# Mutating a nanobody against a phage head-tail connector protein

The target is a phage gp6-like head-tail connector protein from Lactococcus, possibly one domain of it: MTLEEIKTWVDNKLSAFKLRMRIGSNAEDKNLRQMLTSSATTLIRLTGARDLDDPTLVSLIFDRARYEYNDALDEFVGNYHEEINMLYVQYGLEGDADDNKPETGQE

The starting binder is a 116-residue nanobody (VHH): QVQLVESGGGLVRTGGSLRLSCAASGSSLSYLLFKWYRQAPGLQREWIATIRFSGRVEYASSVEGRFTGSRENEETVYLYLNNLEPEDTAVYYCEVEDFLREEYYWGQGTQVTVSS

A model of the two together, with the target as the first chain:
């Protein structure tokens, strides 16, 4: 996924994120977009996720951005490690199905 | 469950100052996010300040430079109101979010009245 695809997704999700955060003002929109972009980029790298419409990924991106907005980012991984690991396993297994690994010697 | 007690409101003259406080009690008090709002008669409730976990404070433009928020500890915050004008007359509310549960609690409010 390109950064431009992630930024487009962020623009589409900004209103939903603001509703969850109970933010009624537009004054912080630039900052919120940056936090969502950083969170999406980070979680894609950590999990190998390839589907920005995956509800678990969306929830994690929103949760990480919420932690960052409220100066609690240091606590995020510890509180969400099971969900992060679940995505990591899910997308790793999907990717590994097509690996061209050498066969072990059977002779 | 979180319970909130706001205090410090009262009647002051134009140019006066007040200190409002918001104290939370209950369980799980280490992850409380505090916001201050006010509501003047006949108007919608207005956000005025957010106090982050770090104690850093963000303000609405209408009060920036005159109001100062601070966090004393995990369960108590203050709002210092300086250079008060009659348009600052309102009921001032504290909102707290239990961050981990995403549950929200409001105090009953404290009345600030600024006379000319």

The target site combines helical residues (Arg20, Met21, Met35, Arg66, Tyr67, Tyr69, Asn70, Ala72, Glu75, Asn79) with loop residues (Arg22, Ser25, Ala27, Glu28, Asp71). All structures and binding effects here are computed, and none is measured in a laboratory.

Numbering runs sequentially along each chain, without an antibody scheme. Every mutation is made in the binder, on the working design, meaning the best so far. Initially that is the starting nanobody, which the model cannot place reliably on the target.

## Design 1: phenylalanine 99 to leucine

For phenylalanine 99 to leucine, the model expects binding to fall. This CDR3 position stays hydrophobic but loses its aromatic ring. Neither version docks reliably, so no contact explains the drop.

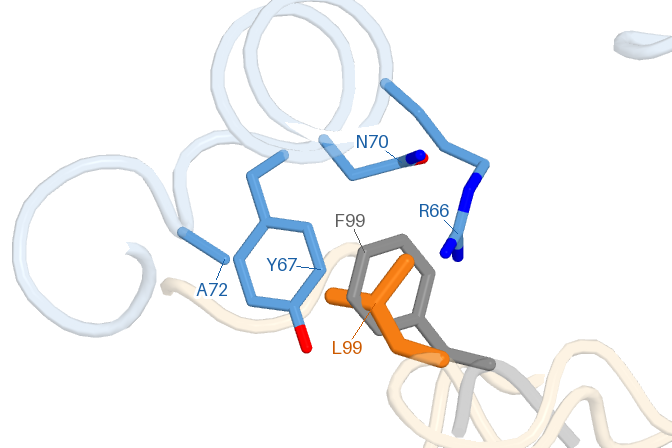
Phenylalanine 99 to leucine near target Arg66, Tyr67, Asn70 and Ala72, with the old side chain gray, the new one orange and target residues blue. Here and below, any dashes link polar atoms that lie close in one sampled model; the text goes by what most predictions agree on, which may be fewer bonds.

## Design 2: tyrosine 104 to methionine

With tyrosine 104 changed to methionine, predicted binding deteriorates relative to the working design. A flexible chain replaces a rigid ring in CDR3, but the placement is too uncertain to give a reason.

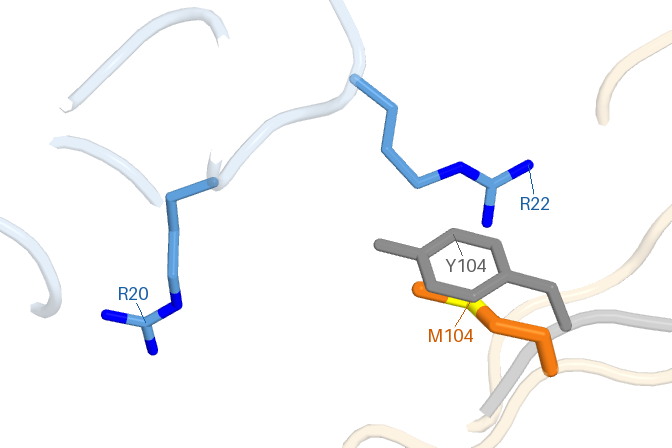
Tyrosine 104 to methionine, with target Arg20 and Arg22.

## Design 3: serine 54 to glycine

Serine 54 to glycine seems, in the prediction, to disfavor complex formation. Glycine removes a hydroxyl and allows the CDR2 backbone more freedom. There are no dependable contacts to compare.

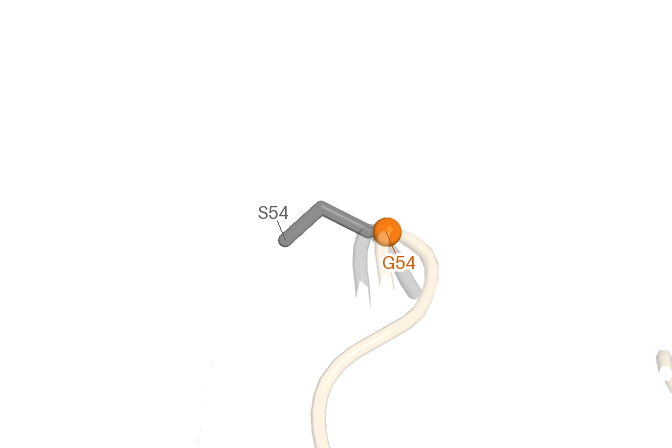
Serine 54 to glycine, with the old binder laid onto the new pose and no target residue near enough to draw.

## Design 4: phenylalanine 53 to tyrosine, glutamate 97 to glutamine

With phenylalanine 53 to tyrosine and glutamate 97 to glutamine, the binder's modelled hold loosens. CDR2 gains a hydroxyl and CDR3 loses a charge. The pose remains unsettled, and neither mutation can be singled out.

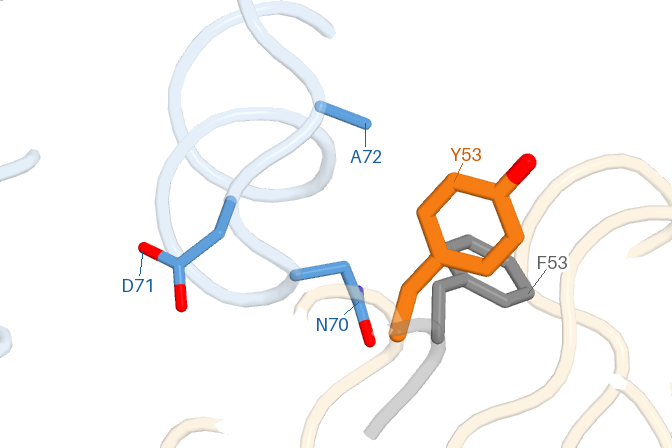
Phenylalanine 53 to tyrosine, with target Asn70, Asp71 and Ala72.

## Design 5: tyrosine 31 to asparagine, phenylalanine 99 to serine

If tyrosine 31 to asparagine and phenylalanine 99 to serine are introduced, binding is predicted to weaken. Small polar groups replace rings in CDR1 and CDR3, again without a trustworthy interface to interpret. The starting nanobody remains the working design.

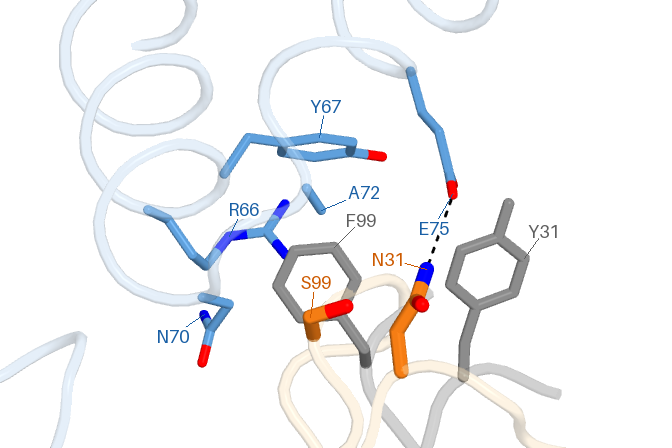
Tyrosine 31 to asparagine and phenylalanine 99 to serine, with target Arg66, Tyr67, Asn70, Ala72 and Glu75.

## Design 6: tyrosine 31 to histidine, tyrosine 104 to phenylalanine

Given tyrosine 31 to histidine and tyrosine 104 to phenylalanine, the variant is expected to surpass the working design in binding. A credible pose now emerges. Binder His31 lies against target Glu75 and hydrogen bonds to it, while binder Phe104 rests on target Arg22.

Histidine can donate a hydrogen bond to a carboxylate, and an aromatic ring suits the flat end of an arginine. Either could drive the gain, and both are carried forward.

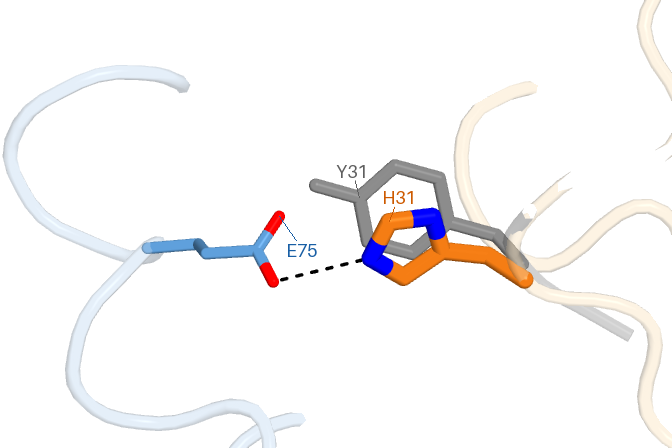
Tyrosine 31 to histidine, with target Glu75.

## Design 7: arginine 52 to tyrosine, phenylalanine 99 to aspartate

For arginine 52 to tyrosine with phenylalanine 99 to aspartate, the model expects binding to fall sharply. In the working design, binder Arg52 in CDR2 hydrogen bonds to target Tyr69 and Asn70. Binder Phe99 nestles against target Arg66, Tyr67, Asn70 and Ala72, with a backbone hydrogen bond to Arg66.

The variant no longer docks reliably. Aspartate probably fits poorly where a ring lay, though the loss of the arginine may matter as much.

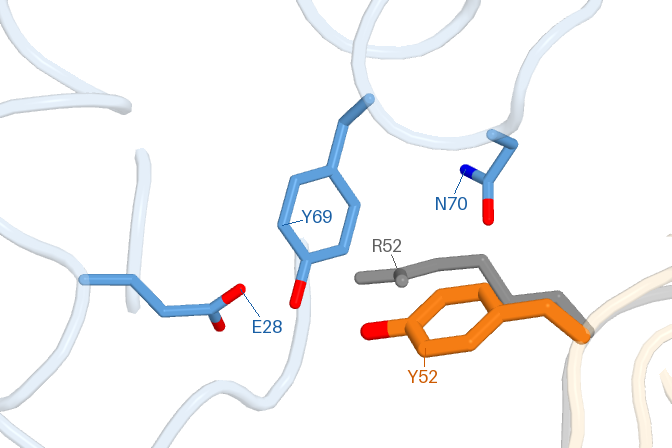
Arginine 52 to tyrosine, with the variant laid onto the earlier design's pose beside target Glu28, Tyr69 and Asn70.

## Design 8: leucine 100 to proline

With leucine 100 changed to proline, predicted binding deteriorates greatly. Binder Leu100 only grazes target Tyr67 and Asn79, yet the variant loses its defined pose. Proline restricts the backbone and lacks an amide hydrogen, so it may distort CDR3 beside the well-engaged residue 99.

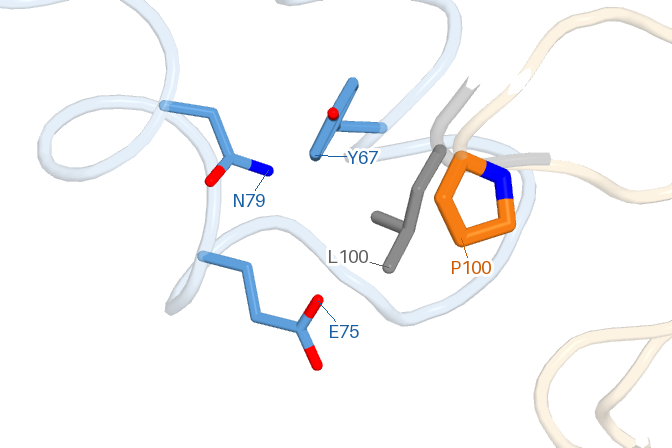
Leucine 100 to proline, with target Tyr67, Glu75 and Asn79.

## Design 9: phenylalanine 53 to arginine, phenylalanine 99 to tryptophan

Phenylalanine 53 to arginine with phenylalanine 99 to tryptophan seems, in the prediction, to favor complex formation strongly. Binder Phe53 leaned on target Asn70 and Ala72, whereas Arg53 forms a salt bridge with target Glu75. Binder Trp99 keeps the backbone hydrogen bond to target Arg66 and covers Tyr67, Asn70 and Ala72, though it no longer rests on Arg66.

Elsewhere, binder Leu33 meets target Tyr69, binder Trp47 meets target Ser25, and binder Lys35 hydrogen bonds to the backbone of target Arg22. Salt bridges from binder Arg56 to target Asp71 and from binder Glu97 to target Arg66 disappear. The new charge pair and the broader ring are both plausible contributors, and both mutations join the working design.

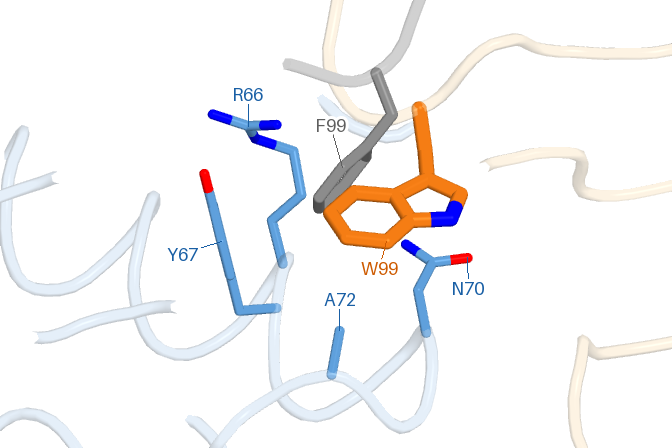
Phenylalanine 99 to tryptophan, with target Arg66, Tyr67, Asn70 and Ala72.

## Design 10: tyrosine 59 to lysine

With tyrosine 59 to lysine, the binder's modelled hold is essentially unchanged. The CDR2 tyrosine just brushes target Ala27, and lysine finds no lasting partner. The position appears peripheral, and tyrosine stays.

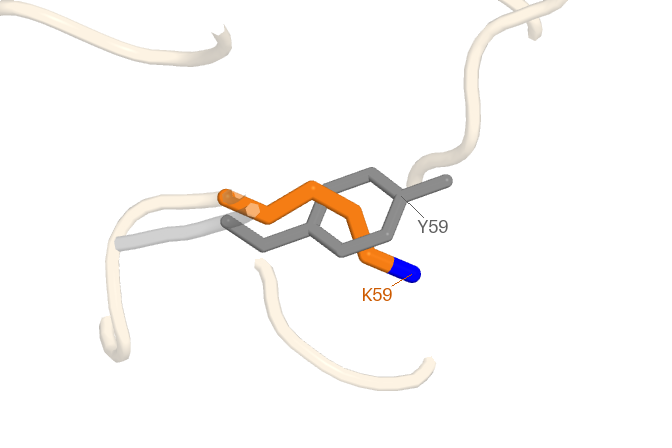
Tyrosine 59 to lysine, with no target residue near enough to draw.

## Design 11: serine 54 to asparagine, glutamate 95 to serine

If serine 54 to asparagine and glutamate 95 to serine are introduced, binding is predicted to weaken. Binder Ser54 hydrogen bonds to target Asp71 through both backbone and side chain, while Asn54 keeps the side-chain bond and presses against the aspartate.

In CDR3, Ser95 cannot replace the salt bridge from Glu95 to target Arg22, and binder Glu97 loses its own bridge to that arginine. Leaving Arg22 without acidic partners is a likely cost, though the mutations are not tested separately.

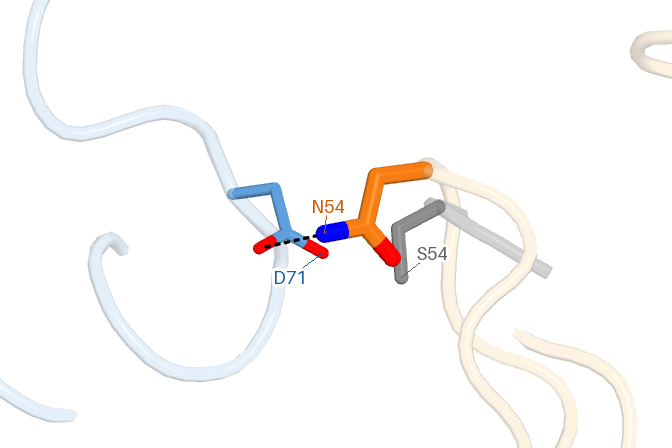
Serine 54 to asparagine, with target Asp71.

## Design 12: arginine 52 to methionine

Given arginine 52 to methionine, the variant is expected to fall short of the working design in binding. Methionine keeps the contact with target Tyr69 and adds one with Asp71. Binder Trp47 also reaches target Glu28, and binder Arg56 regains its bridge to Asp71.

However, target Arg22 loses its hydrogen bond from binder Lys35 and its salt bridges with binder Glu95 and Glu97. The positive charge at 52, near the target's acidic residues, may help align the whole interface.

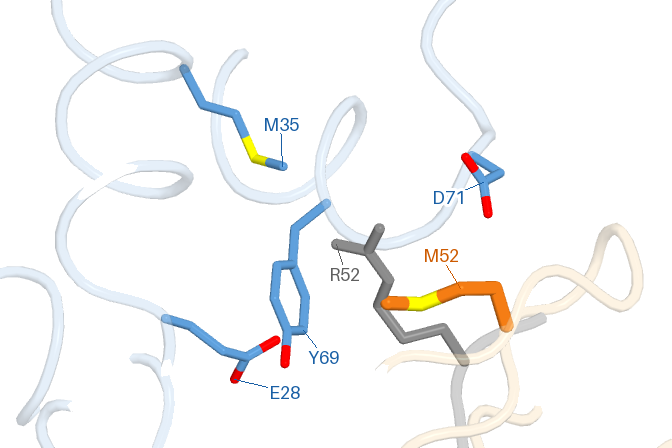
Arginine 52 to methionine, with target Glu28, Met35, Tyr69 and Asp71.

## Design 13: arginine 52 to lysine, glutamate 102 to aspartate

For arginine 52 to lysine with glutamate 102 to aspartate, the model expects binding to hold. Binder Lys52 still lies along target Tyr69 and adds a salt bridge with Glu28. In CDR3, Asp102 retains the bridge to target Arg20 but gives up contact with Arg66, which binder Trp99 picks up. Preserving both charges may explain the tolerance. Neither mutation is adopted.

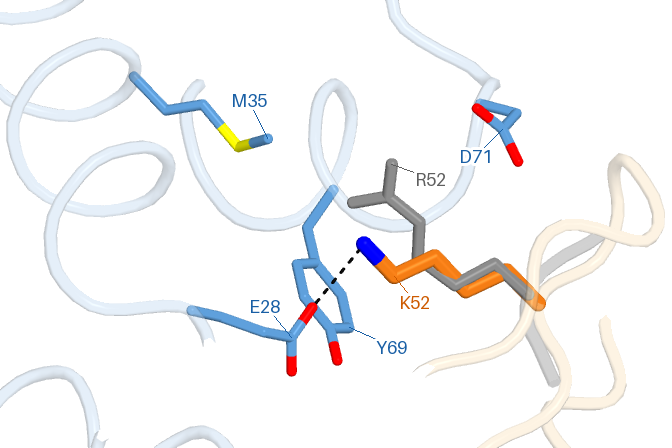
Arginine 52 to lysine, with target Glu28, Met35, Tyr69 and Asp71.

## Design 14: glutamate 58 to serine

With glutamate 58 changed to serine, predicted binding improves on the working design. Binder Glu58 in CDR2 sits against target Glu28, bringing negative charges together. Serine keeps the contact and offers a hydrogen bond instead. Replacing repulsion with a small donor probably explains the gain, which comes despite binder Glu102 slipping off target Arg66. Ser58 is carried forward.

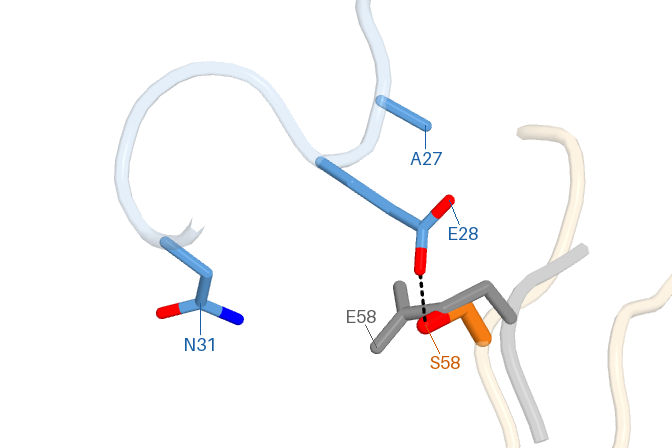
Glutamate 58 to serine, with target Ala27, Glu28 and Asn31.

## Design 15: serine 58 to arginine, glutamate 95 to aspartate

Serine 58 to arginine with glutamate 95 to aspartate seems, in the prediction, to disfavor complex formation strongly. Despite its opposite charge, binder Arg58 merely lies against target Glu28, with no salt bridge to replace the serine's hydrogen bond.

Binder Asp95 still pairs with target Arg22, but binder Glu97 no longer does, and binder Glu102 returns to target Arg66. Bulk at 58, shorter reach at 95, or both may be responsible.

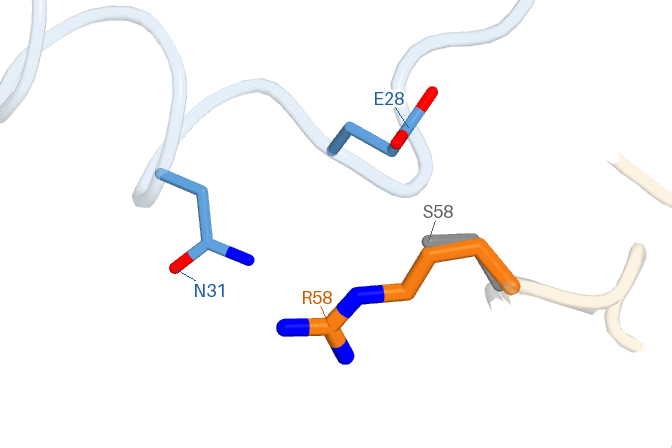
Serine 58 to arginine, with target Glu28 and Asn31.

## Design 16: arginine 52 to isoleucine, glutamate 97 to tryptophan

With arginine 52 to isoleucine and glutamate 97 to tryptophan, the binder's modelled hold loosens. Residue 52 shifts from target Tyr69 to Asn70 and Asp71. Residue 97 trades its salt bridge with target Arg22 for contact with Met21 and Arg66.

Binder Arg56 and Trp99 gain hydrogen bonds, but binder Ser54 loses its backbone bond to target Asp71, and binder Glu102 approaches the similarly charged target Asp63. Hydrophobic contact apparently fails to compensate for the charges removed.

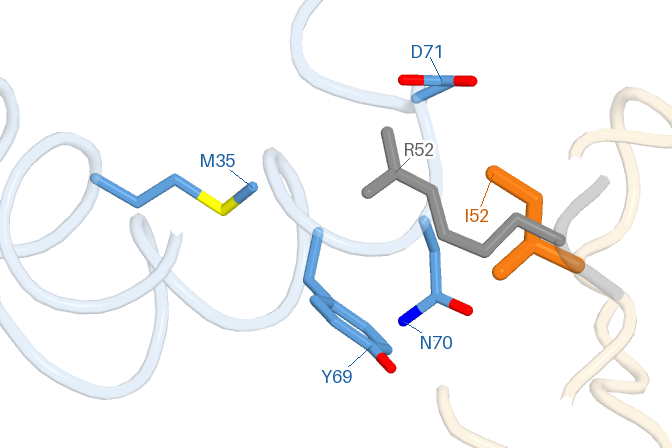
Arginine 52 to isoleucine, with target Met35, Tyr69, Asn70 and Asp71.

## Design 17: threonine 50 to tryptophan

If threonine 50 to tryptophan is introduced, binding is predicted to weaken severely. The CDR2 threonine only skims target Tyr69, while tryptophan reaches target Ile23. Binder Leu33 loses target Tyr69, and binder Lys35 and Glu97 lose their bonds to target Arg22. The large ring probably wedges apart surfaces that otherwise fit.

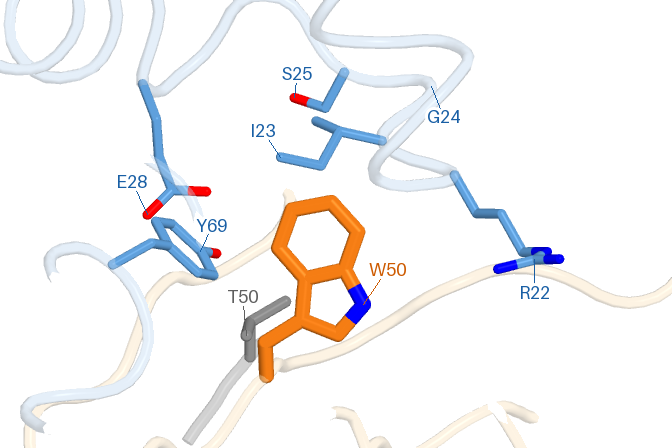
Threonine 50 to tryptophan, with target Arg22, Ile23, Gly24, Ser25, Glu28 and Tyr69.

## Design 18: histidine 31 to phenylalanine, glutamate 95 to tryptophan

Given histidine 31 to phenylalanine and glutamate 95 to tryptophan, the variant is expected to fall short of the working design in binding. Binder Phe31 cannot donate histidine's hydrogen bond and hardly meets target Glu75. Binder Trp95 rests on target Arg22 without the former salt bridge. Either lost polar pairing could explain the decline, even though binder Lys35 is no longer near the positive charge of Arg22.

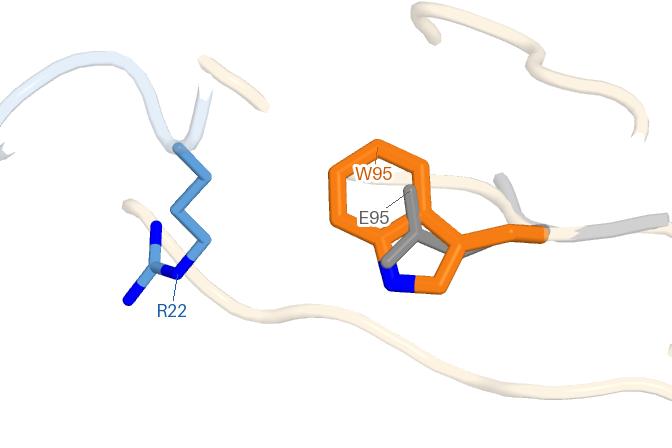
Glutamate 95 to tryptophan, with target Arg22.

## The resulting nanobody

Design 14 is the best overall, combining His31, Arg53, Ser58, Trp99 and Phe104. It has a confidently modelled interface and is predicted to bind far better than the start.

Its sequence is: QVQLVESGGGLVRTGGSLRLSCAASGSSLSHLLFKWYRQAPGLQREWIATIRRSGRVSYASSVEGRFTGSRENEETVYLYLNNLEPEDTAVYYCEVEDWLREEFYWGQGTQVTVSS

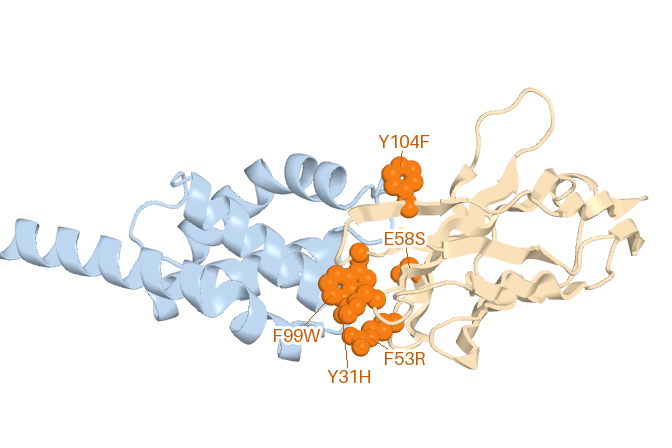
The whole final complex, with the target pale blue, the binder pale orange and side chains that differ from the start as orange spheres.

## What this target wants

The predictions favor matching the target's charges locally. Target Arg22 pairs with binder Glu95 and Glu97, supported by the ring of Phe104 and a hydrogen bond from Lys35 to its backbone. Target Arg20 takes an acid at binder position 102.

The acidic side calls for donors and positive charge: binder His31 and Arg53 for target Glu75, binder Ser54 for target Asp71, and a small neutral donor, binder Ser58, for target Glu28. Binder position 52 appears to prefer arginine or lysine, lying with Leu33 against target Tyr69. A large aromatic at binder position 99 covers target Tyr67, Asn70 and Ala72, while framework Trp47 rests on target Ser25 and Ala27.

The predictions discourage an acid at binder position 58, a bulky ring at 50, proline at 100 and removal of the charge at 52. Designs that strip acidic partners from target Arg22 also fare worse, although each includes other changes. Added contact is not favored when it displaces the polar pairings already in place.